# Side-chain changes in a minibinder against a MazG-like protein

The target was a MazG-like family protein from Bacillota, or possibly one domain of it.

Target sequence: MPELKGKELDITKNVRAIEWLKCELLGAVTLLYRAALRGSEEHILEASAQAVLTVYLLARRLGIGFTRLDAKVKGMVHQSIIEEHELEKWYGDLSAFEQHLDGTKR

Starting design, a 92-residue minibinder: SLEKILQFQGMVKGIKFVIKEAKKGLAGYQAWRAAVQAQLKKHPGDKQLQQALADLNEQIRRVEDAIAELKQSKADAKEKVKELKAAYAASQ

Structure prediction before any mutation:
């Protein structure tokens, strides 16, 4: 960040965590591309789980709680079904995911 | 198959986009590091500035490593497209 002020140079635990998590997310994306290229189910699972975990933690550090993010994802899934998303049209994936999300509610 | 060719072509496109965005992030970290280095020159014993510099160096390294990995994955995906196109042409 050019022209940083003294307050903006202050590296709190929260700022450190946010920047670390941004790099973790980029790392998870790179791993997912590598795993998909290799066709390795185990590595695809590992990279996917890392990405999901990292997004939830990063959102929380940025002020978005887990419940709020879950609700947003559910809303986007429902809207994607209405808009006939390509994966829904071809495979019913969004409907399957909506069912999964509803089944894990307790 | 034509489906696999399209899959890897899409992968190349996606990797190119991620590299482009990662380079923007790298430039941002590099600018941040330069500002911290300038302040640290004025206050060489400042522990907070020392920590900030160490953190930025680590994040820069992580982004650089990610870009290098993405470039390798892009190259590998391009080679897959070339191999699949050759196989498809031979089967026509």
């Amino acid at each position: 960040m050019p022209e940083l002020k003294g307050k903006e140079l202050d590296i709190t635990k929260n700022v450190r965590a946010i920047e670390w998590l941004k790099c973790e997310l980029l790392g998870a994306v790179t791993l997912l591309y590598r795993a998909a290229l290799r066709g390795s189910e185990e590595h695809i699972l590992e990279a996917s789980a890392q990405a999901v975990l990292t997004v939830y933690l990063l959102a929380r550090r940025l002020g978005i709680g887990f419940t709020r993010l879950d609700a947003k994802v559910k809303g986007m899934v429902h809207q994607s079904i209405i808009e006939e998303h390509e994966l829904e049209k071809w495979y019913g994936d969004l409907s399957a995911f909506e069912q999964h999300l509803d089944g894990t509610k307790r | 198959s034509l489906e696999k060719i399209l899959q890897f072509q899409g992968m190349v496109k996606g990797i190119k986009f991620v590299i482009k965005e990662a380079k923007k992030g790298l430039a941002g970290y590099q600018a941040w590091r330069a500002a911290v280095q300038a302040q640290l020159k004025k206050h060489p014993g400042d522990k907070q500035l020392q920590q900030a510099l160490a953190d930025l160096n680590e994040q820069i390294r992580r982004v650089e490593d990610a870009i290098a990995e993405l470039k390798q994955s892009k190259a590998d995906a391009k080679e897959k497209v070339k191999e699949l196109k050759a196989a498809y042409a031979a089967s026509q």

The site lay mainly along a helical stretch of the target, with charged Arg16, Glu19 and Glu24 toward one end, Cys23, Leu26 and Thr30 around the middle, and Tyr33, Arg34 and Leu37 at the other end. Two binder helices, helix 1 and helix 2, lay against it.

All structures and binding outcomes here were computed predictions, not laboratory measurements. Each trial altered the running best, initially the starting design, and was compared with it.

## Trial 1: W32M

W32M, in helix 1, reduced predicted binding. The binder's Trp32 had rested against target Ile11 and Glu19, and a flexible methionine probably could not replace its broad ring. The variant could not be placed reliably on the target and was dropped.

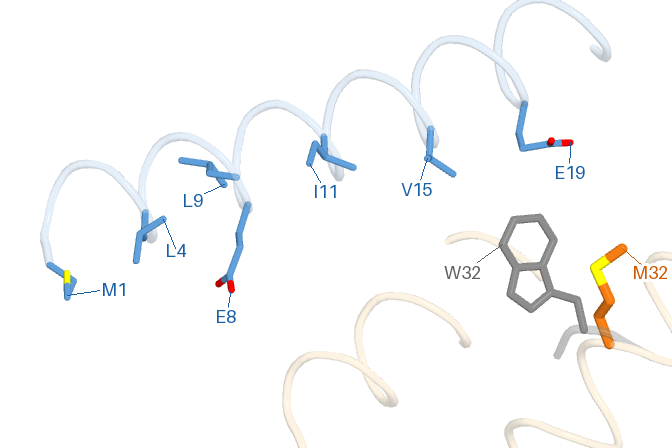
W32M near target Ile11, Val15 and Glu19, with the old side chain gray, the new one orange and target residues blue. In every panel, a dashed line is a polar contact in that particular model; the text counts only contacts that most of the models share.

## Trial 2: M11Q

M11Q, also in helix 1, made a far poorer predicted binder and was discarded. Met11 had nestled against target Tyr33, Ala36 and Leu37. No dependable complex emerged, but glutamine's polar amide plausibly suited this hydrophobic patch badly.

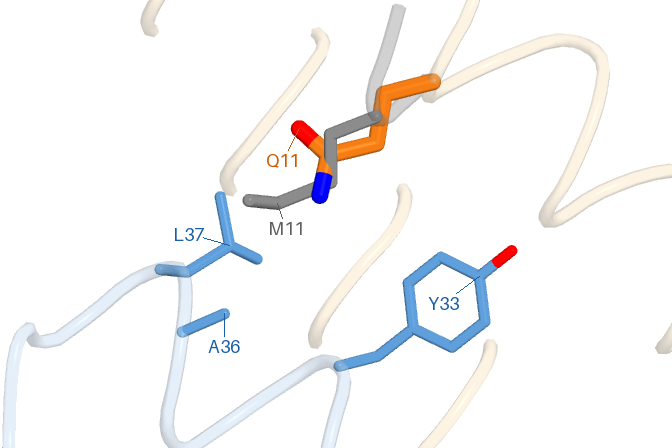
M11Q beside target Tyr33, Ala36 and Leu37.

## Trial 3: V63D and D76N

Together, V63D and D76N in helix 2 sharply reduced predicted binding, and neither was kept. Val63 had touched target Leu26, while Asp76 had formed a salt bridge with target Arg34 and touched Leu37. The new arrangement was uncertain. Burying a carboxylate beside leucine may have been costly, although the loss of charge at position 76 could have contributed.

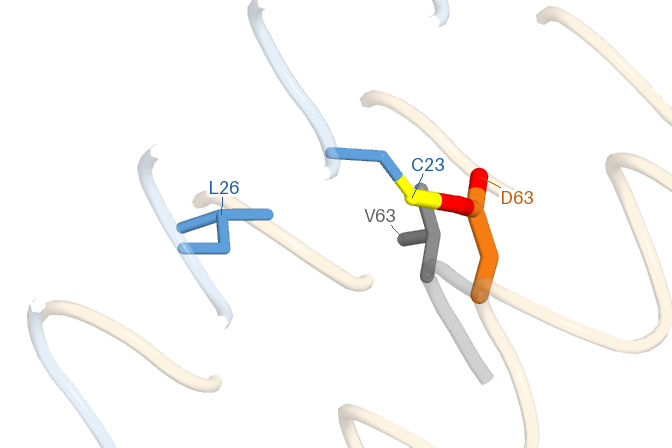
V63D near target Cys23 and Leu26.

## Trial 4: M11L

M11L was expected to hurt binding greatly, so methionine stayed. Leucine preserved the hydrophobic character facing target Tyr33, Ala36 and Leu37, yet gave no well-defined complex. This suggested that the patch also selected for shape, favoring methionine's longer, unbranched chain.

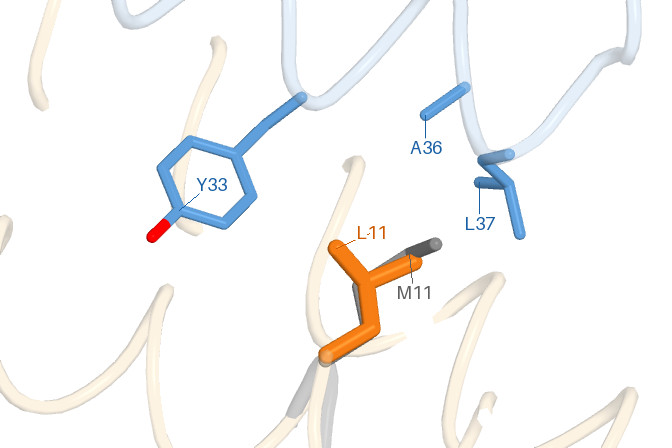
M11L with target Tyr33, Ala36 and Leu37.

## Trial 5: Q48S and D55N

The helix 2 pair Q48S and D55N gave a much poorer predicted binder and was set aside. Gln48 had only grazed target Asp10, whereas Asp55 had formed a salt bridge with target Arg16. Removing that charge seemed the likelier cause, but the changes were not separated and the variant's placement was unreliable.

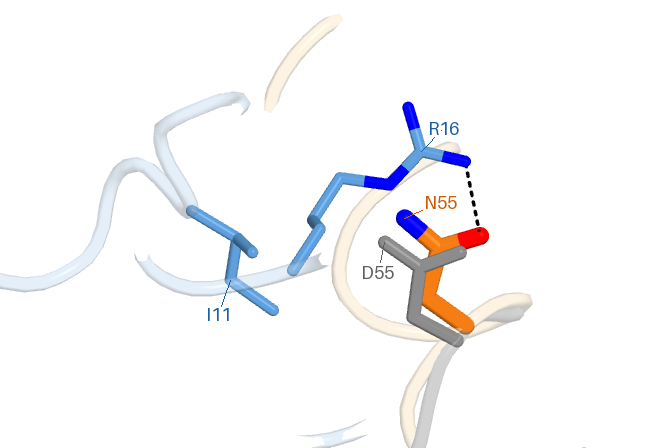
D55N near target Ile11 and Arg16.

## Trial 6: Q48A and V63Y

Predicted binding was reduced by Q48A with V63Y, and both were dropped. Ala48 made no lasting target contact. Tyr63 kept valine's contact with target Leu26 and also reached Cys23. The ring may have been too bulky here despite its added contact, though its effect was not isolated.

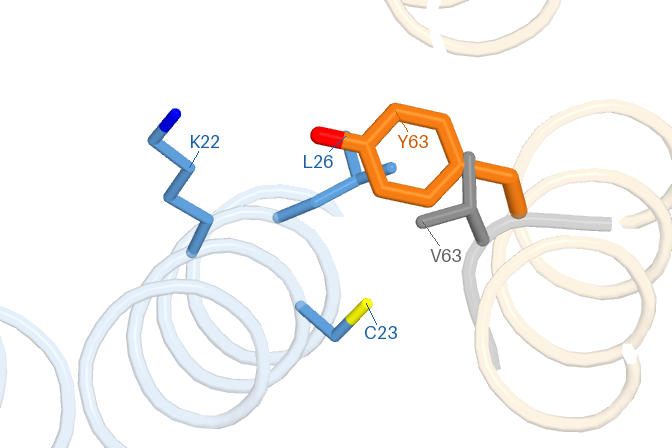
V63Y beside target Lys22, Cys23 and Leu26.

## Trial 7: I15V and A22L

Combining I15V and A22L in helix 1 greatly reduced predicted binding, leaving the running best as it was. Ile15 had leaned on target Tyr33, and Ala22 on target Leu26. The variant's contacts could not be established. Shortening the first side chain may have left a gap, enlarging the second may have caused crowding, or both.

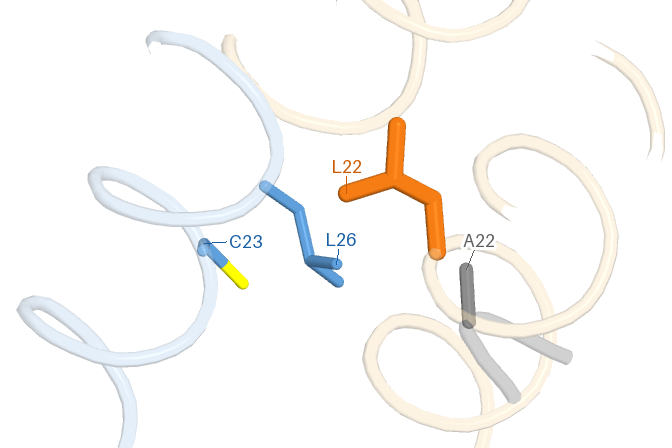
A22L near target Cys23 and Leu26.

## Trial 8: S73A

S73A, in helix 2, produced a far poorer predicted binder and was rejected. Ser73 had hydrogen-bonded to target Arg34. Alanine removed the hydroxyl and presumably offered too little packing in return, although there was no trustworthy complex to inspect.

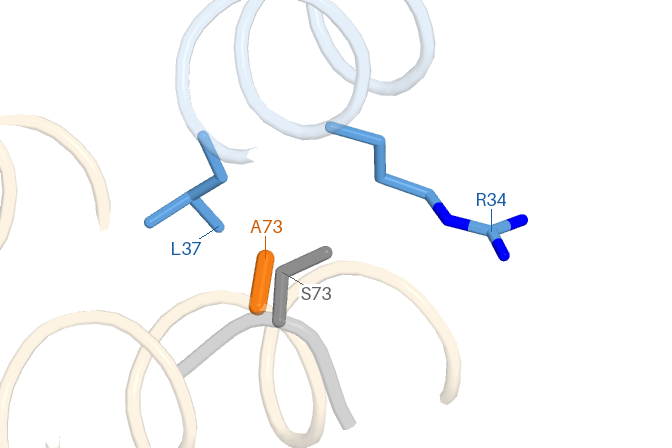
S73A beside target Arg34 and Leu37.

## Trial 9: M11K

With M11K, predicted binding was greatly reduced, and Met11 was again retained. The variant had no convincing placement. Lysine is long and unbranched like methionine, but its charge was probably unwelcome among target Tyr33, Ala36 and Leu37.

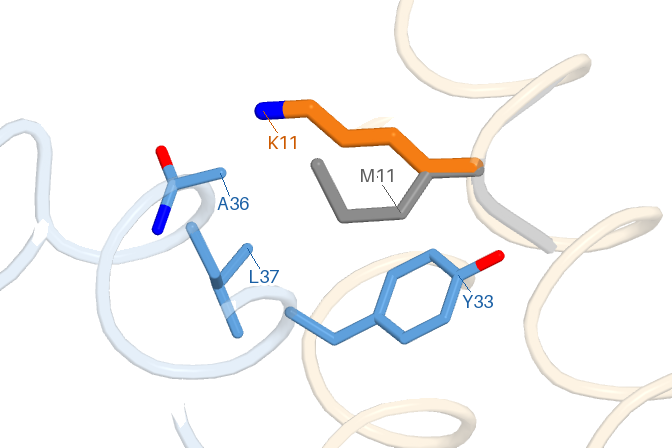
M11K, overlaid on the earlier design's pose, with target Tyr33, Ala36 and Leu37.

## Trial 10: I15Y and A35E

I15Y with A35E, both in helix 1, was expected to hurt binding severely and was not kept. Ile15 had contacted target Tyr33, and Ala35 had contacted Leu4 in a target loop. Either extra bulk at 15 or a charge beside leucine could have been responsible, and the new geometry was too uncertain to distinguish them.

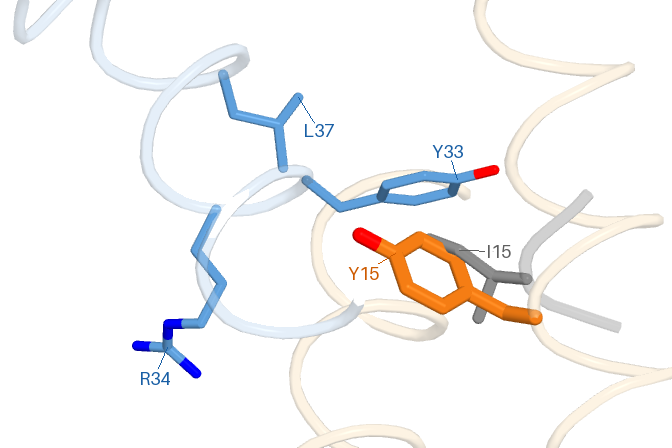
I15Y near target Tyr33, Arg34 and Leu37.

## Trial 11: D76V

D76V left predicted binding essentially unchanged and was not adopted. Valine gave up the salt bridge to target Arg34 but still touched Leu37. Elsewhere, binder Gln51 reached target Arg16, while Met11 lost target Ala36 and Val18 lost target Tyr33. The salt bridge at 76 therefore appeared dispensable in this setting.

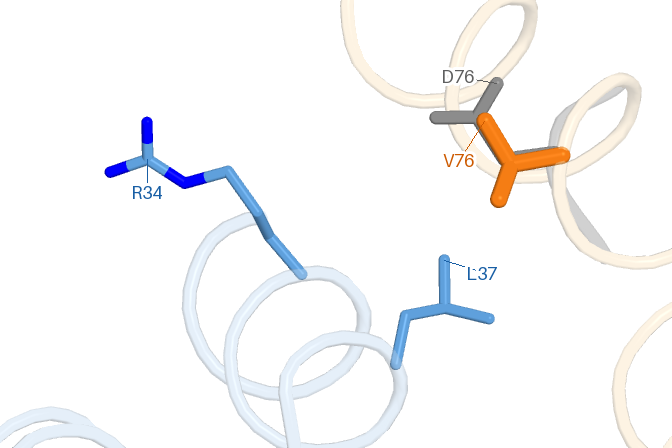
D76V beside target Arg34 and Leu37.

## Trial 12: S73I

S73I improved predicted binding and gave a new running best. Serine's hydrogen bond to target Arg34 was replaced by packing against Tyr33 and Arg34. Arginine offers a hydrocarbon stem as well as a charge, and isoleucine, unlike alanine, was apparently large enough to repay the lost bond. Binder Gln51 also gained contact with target Arg16, while contacts with target Leu9 and Ile11 disappeared.

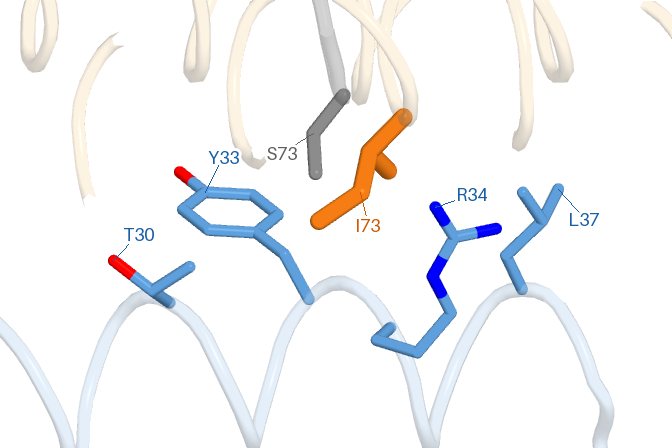
S73I among target Thr30, Tyr33, Arg34 and Leu37.

## Trial 13: V63T and D76E

Added to the S73I design, V63T and D76E made a better predicted binder, and both were carried forward. Thr63 only brushed target Cys23 and Leu26, where valine had packed against Leu26. Glu76 kept the salt bridge to target Arg34 and reached Leu37, which Asp76 no longer did in this background. Binder Ile73 also met Leu37, and Trp32 and Ala52 regained target Ile11. Glutamate's extra reach may have helped, but neither change could be credited alone.

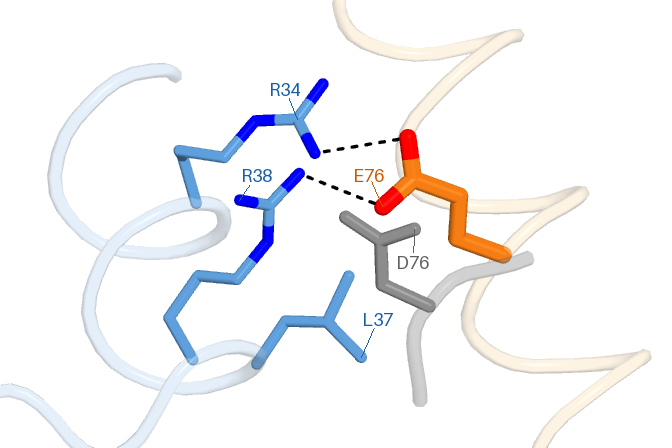
D76E near target Arg34, Leu37 and Arg38.

## Trial 14: N57K

Predicted binding was about the same after N57K in helix 2, so the change was left out. Neither asparagine nor lysine touched the target consistently, which probably explained the indifference.

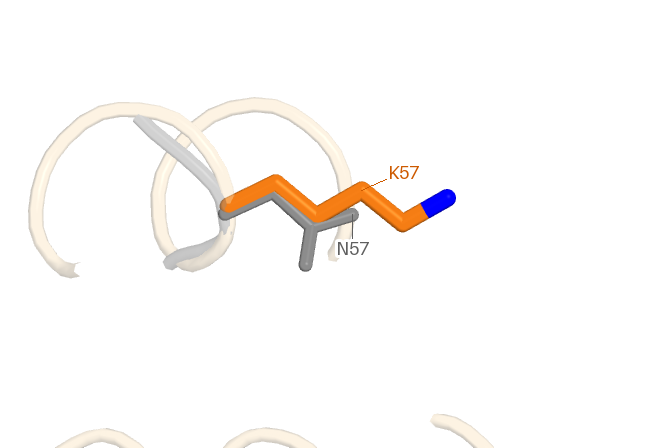
N57K, with no target residue close enough to be drawn.

## Trial 15: Q59Y

Q59Y, in helix 2, was expected to help binding and joined the running best. Gln59 had rested against target Cys23. Tyr59 kept that contact, spread across target Glu19 and Trp20, and hydrogen-bonded to the backbone of Arg16. A broad ring with a polar tip seemed well matched to this mixed surface, even though binder Trp32 and Ala52 lost target Ile11.

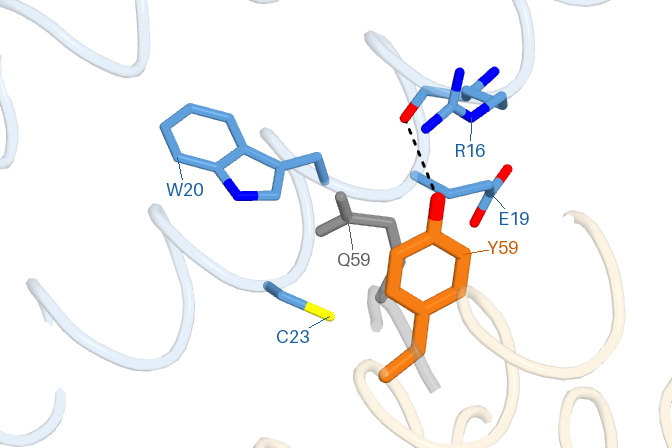
Q59Y among target Arg16, Glu19, Trp20 and Cys23.

## Trial 16: A66I

A66I, in helix 2, gave a poorer predicted binder and was dropped. Isoleucine kept alanine's contact with target Leu26 and added Gly27. Contacts with target Leu9 and Ile11 returned, but binder Ile73 lost target Leu37. Extra bulk in the middle may have tilted the binder away from that end of the site.

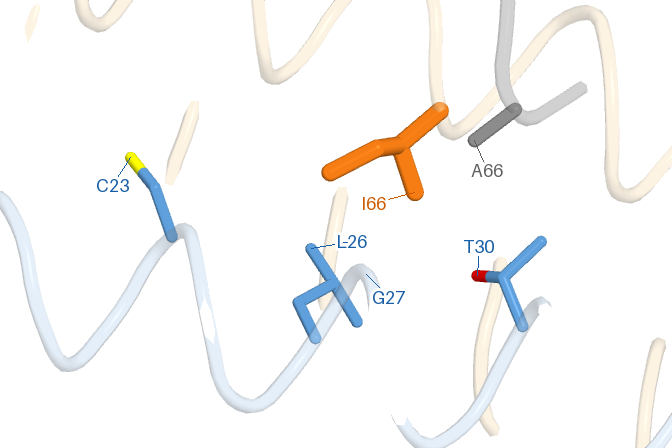
A66I near target Leu26, Gly27 and Thr30.

## Trial 17: G14W and I15W

G14W and I15W, neighbors in helix 1, together reduced predicted binding greatly and were discarded. Gly14 had skimmed target Tyr33, but Trp14 found no steady partner. Trp15 still met Tyr33, as isoleucine had, while binder Val18 lost target Val29 and Ile73 lost target Leu37. One or both rings may have wedged the surrounding surfaces apart.

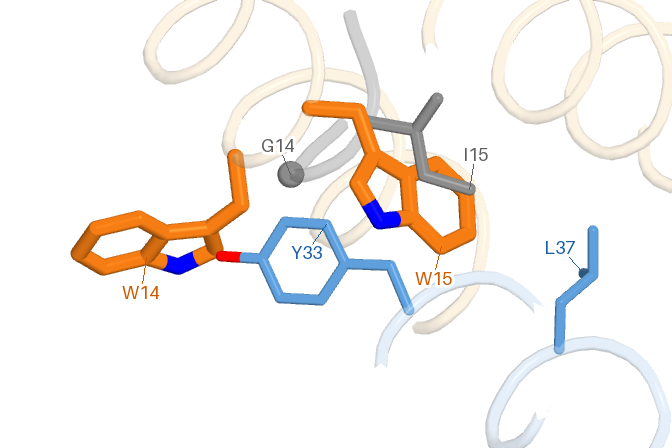
G14W and I15W with target Tyr33 and Leu37.

## Trial 18: E69L

E69L, in helix 2, reduced predicted binding and was not retained. Glu69 had touched target Thr30 and formed a salt bridge with Arg34. Leucine touched both but could not pair with the charge. Binder Glu76 also lost its bridge to Arg34, Val18 lost target Val29, and Ile73 exchanged target Leu37 for Thr30, while Lys80 reached Leu37. The new packing apparently did not make up for the lost salt bridges.

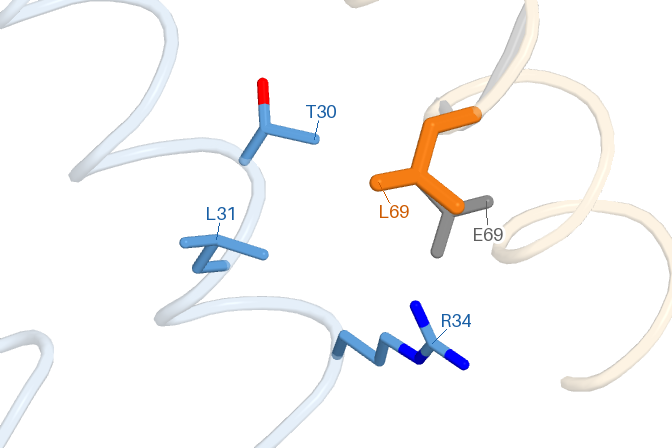
E69L near target Thr30, Leu31 and Arg34.

## The design with Q59Y, V63T, S73I and D76E

The best design overall came from trial 15. It was a far better predicted binder than the start, and its interface was modelled with confidence.

Final sequence: SLEKILQFQGMVKGIKFVIKEAKKGLAGYQAWRAAVQAQLKKHPGDKQLQQALADLNEYIRRTEDAIAELKQIKAEAKEKVKELKAAYAASQ

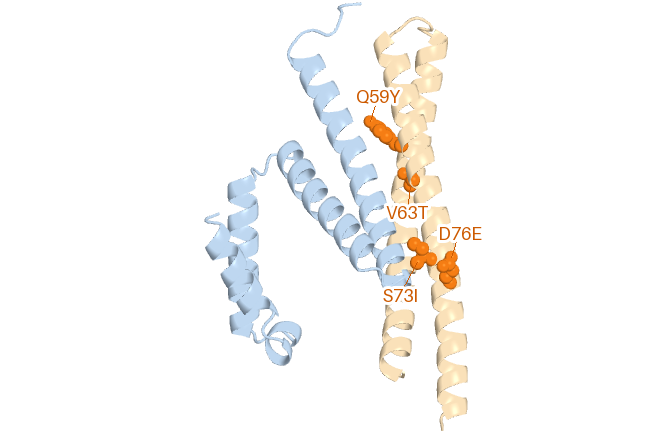
The whole final complex, with the target pale blue, the binder pale orange and side chains that differ from the start as orange spheres.

## What the target wanted from a binder

Around target Tyr33 and Leu37, the predictions favored closely fitting hydrophobic side chains, supplied by binder Phe8, Met11, Ile15 and Ile73. Position 11 tolerated none of glutamine, leucine or lysine. At 73, isoleucine was preferred to serine, and serine to alanine. Target Arg34 paired with binder Glu69 and Glu76, with clearer evidence for needing an acid at 69.

Toward the other end, the predictions favored aromatic binder residues, Trp32 and Tyr59, around target Glu19. Binder Asp55 paired with target Arg16 and Arg62 with target Glu24, although neither was tested alone.

In the middle, facing target Leu26, they favored small, uncharged residues: binder Ala22, Thr63 and Ala66. They argued against bulk at 66 and, less directly because those changes came in pairs, against bulk at 14, 15, 22 and 63 or an acid at 63. Added contacts did not by themselves improve predicted binding, which seemed to depend on each side chain matching the space and chemistry available.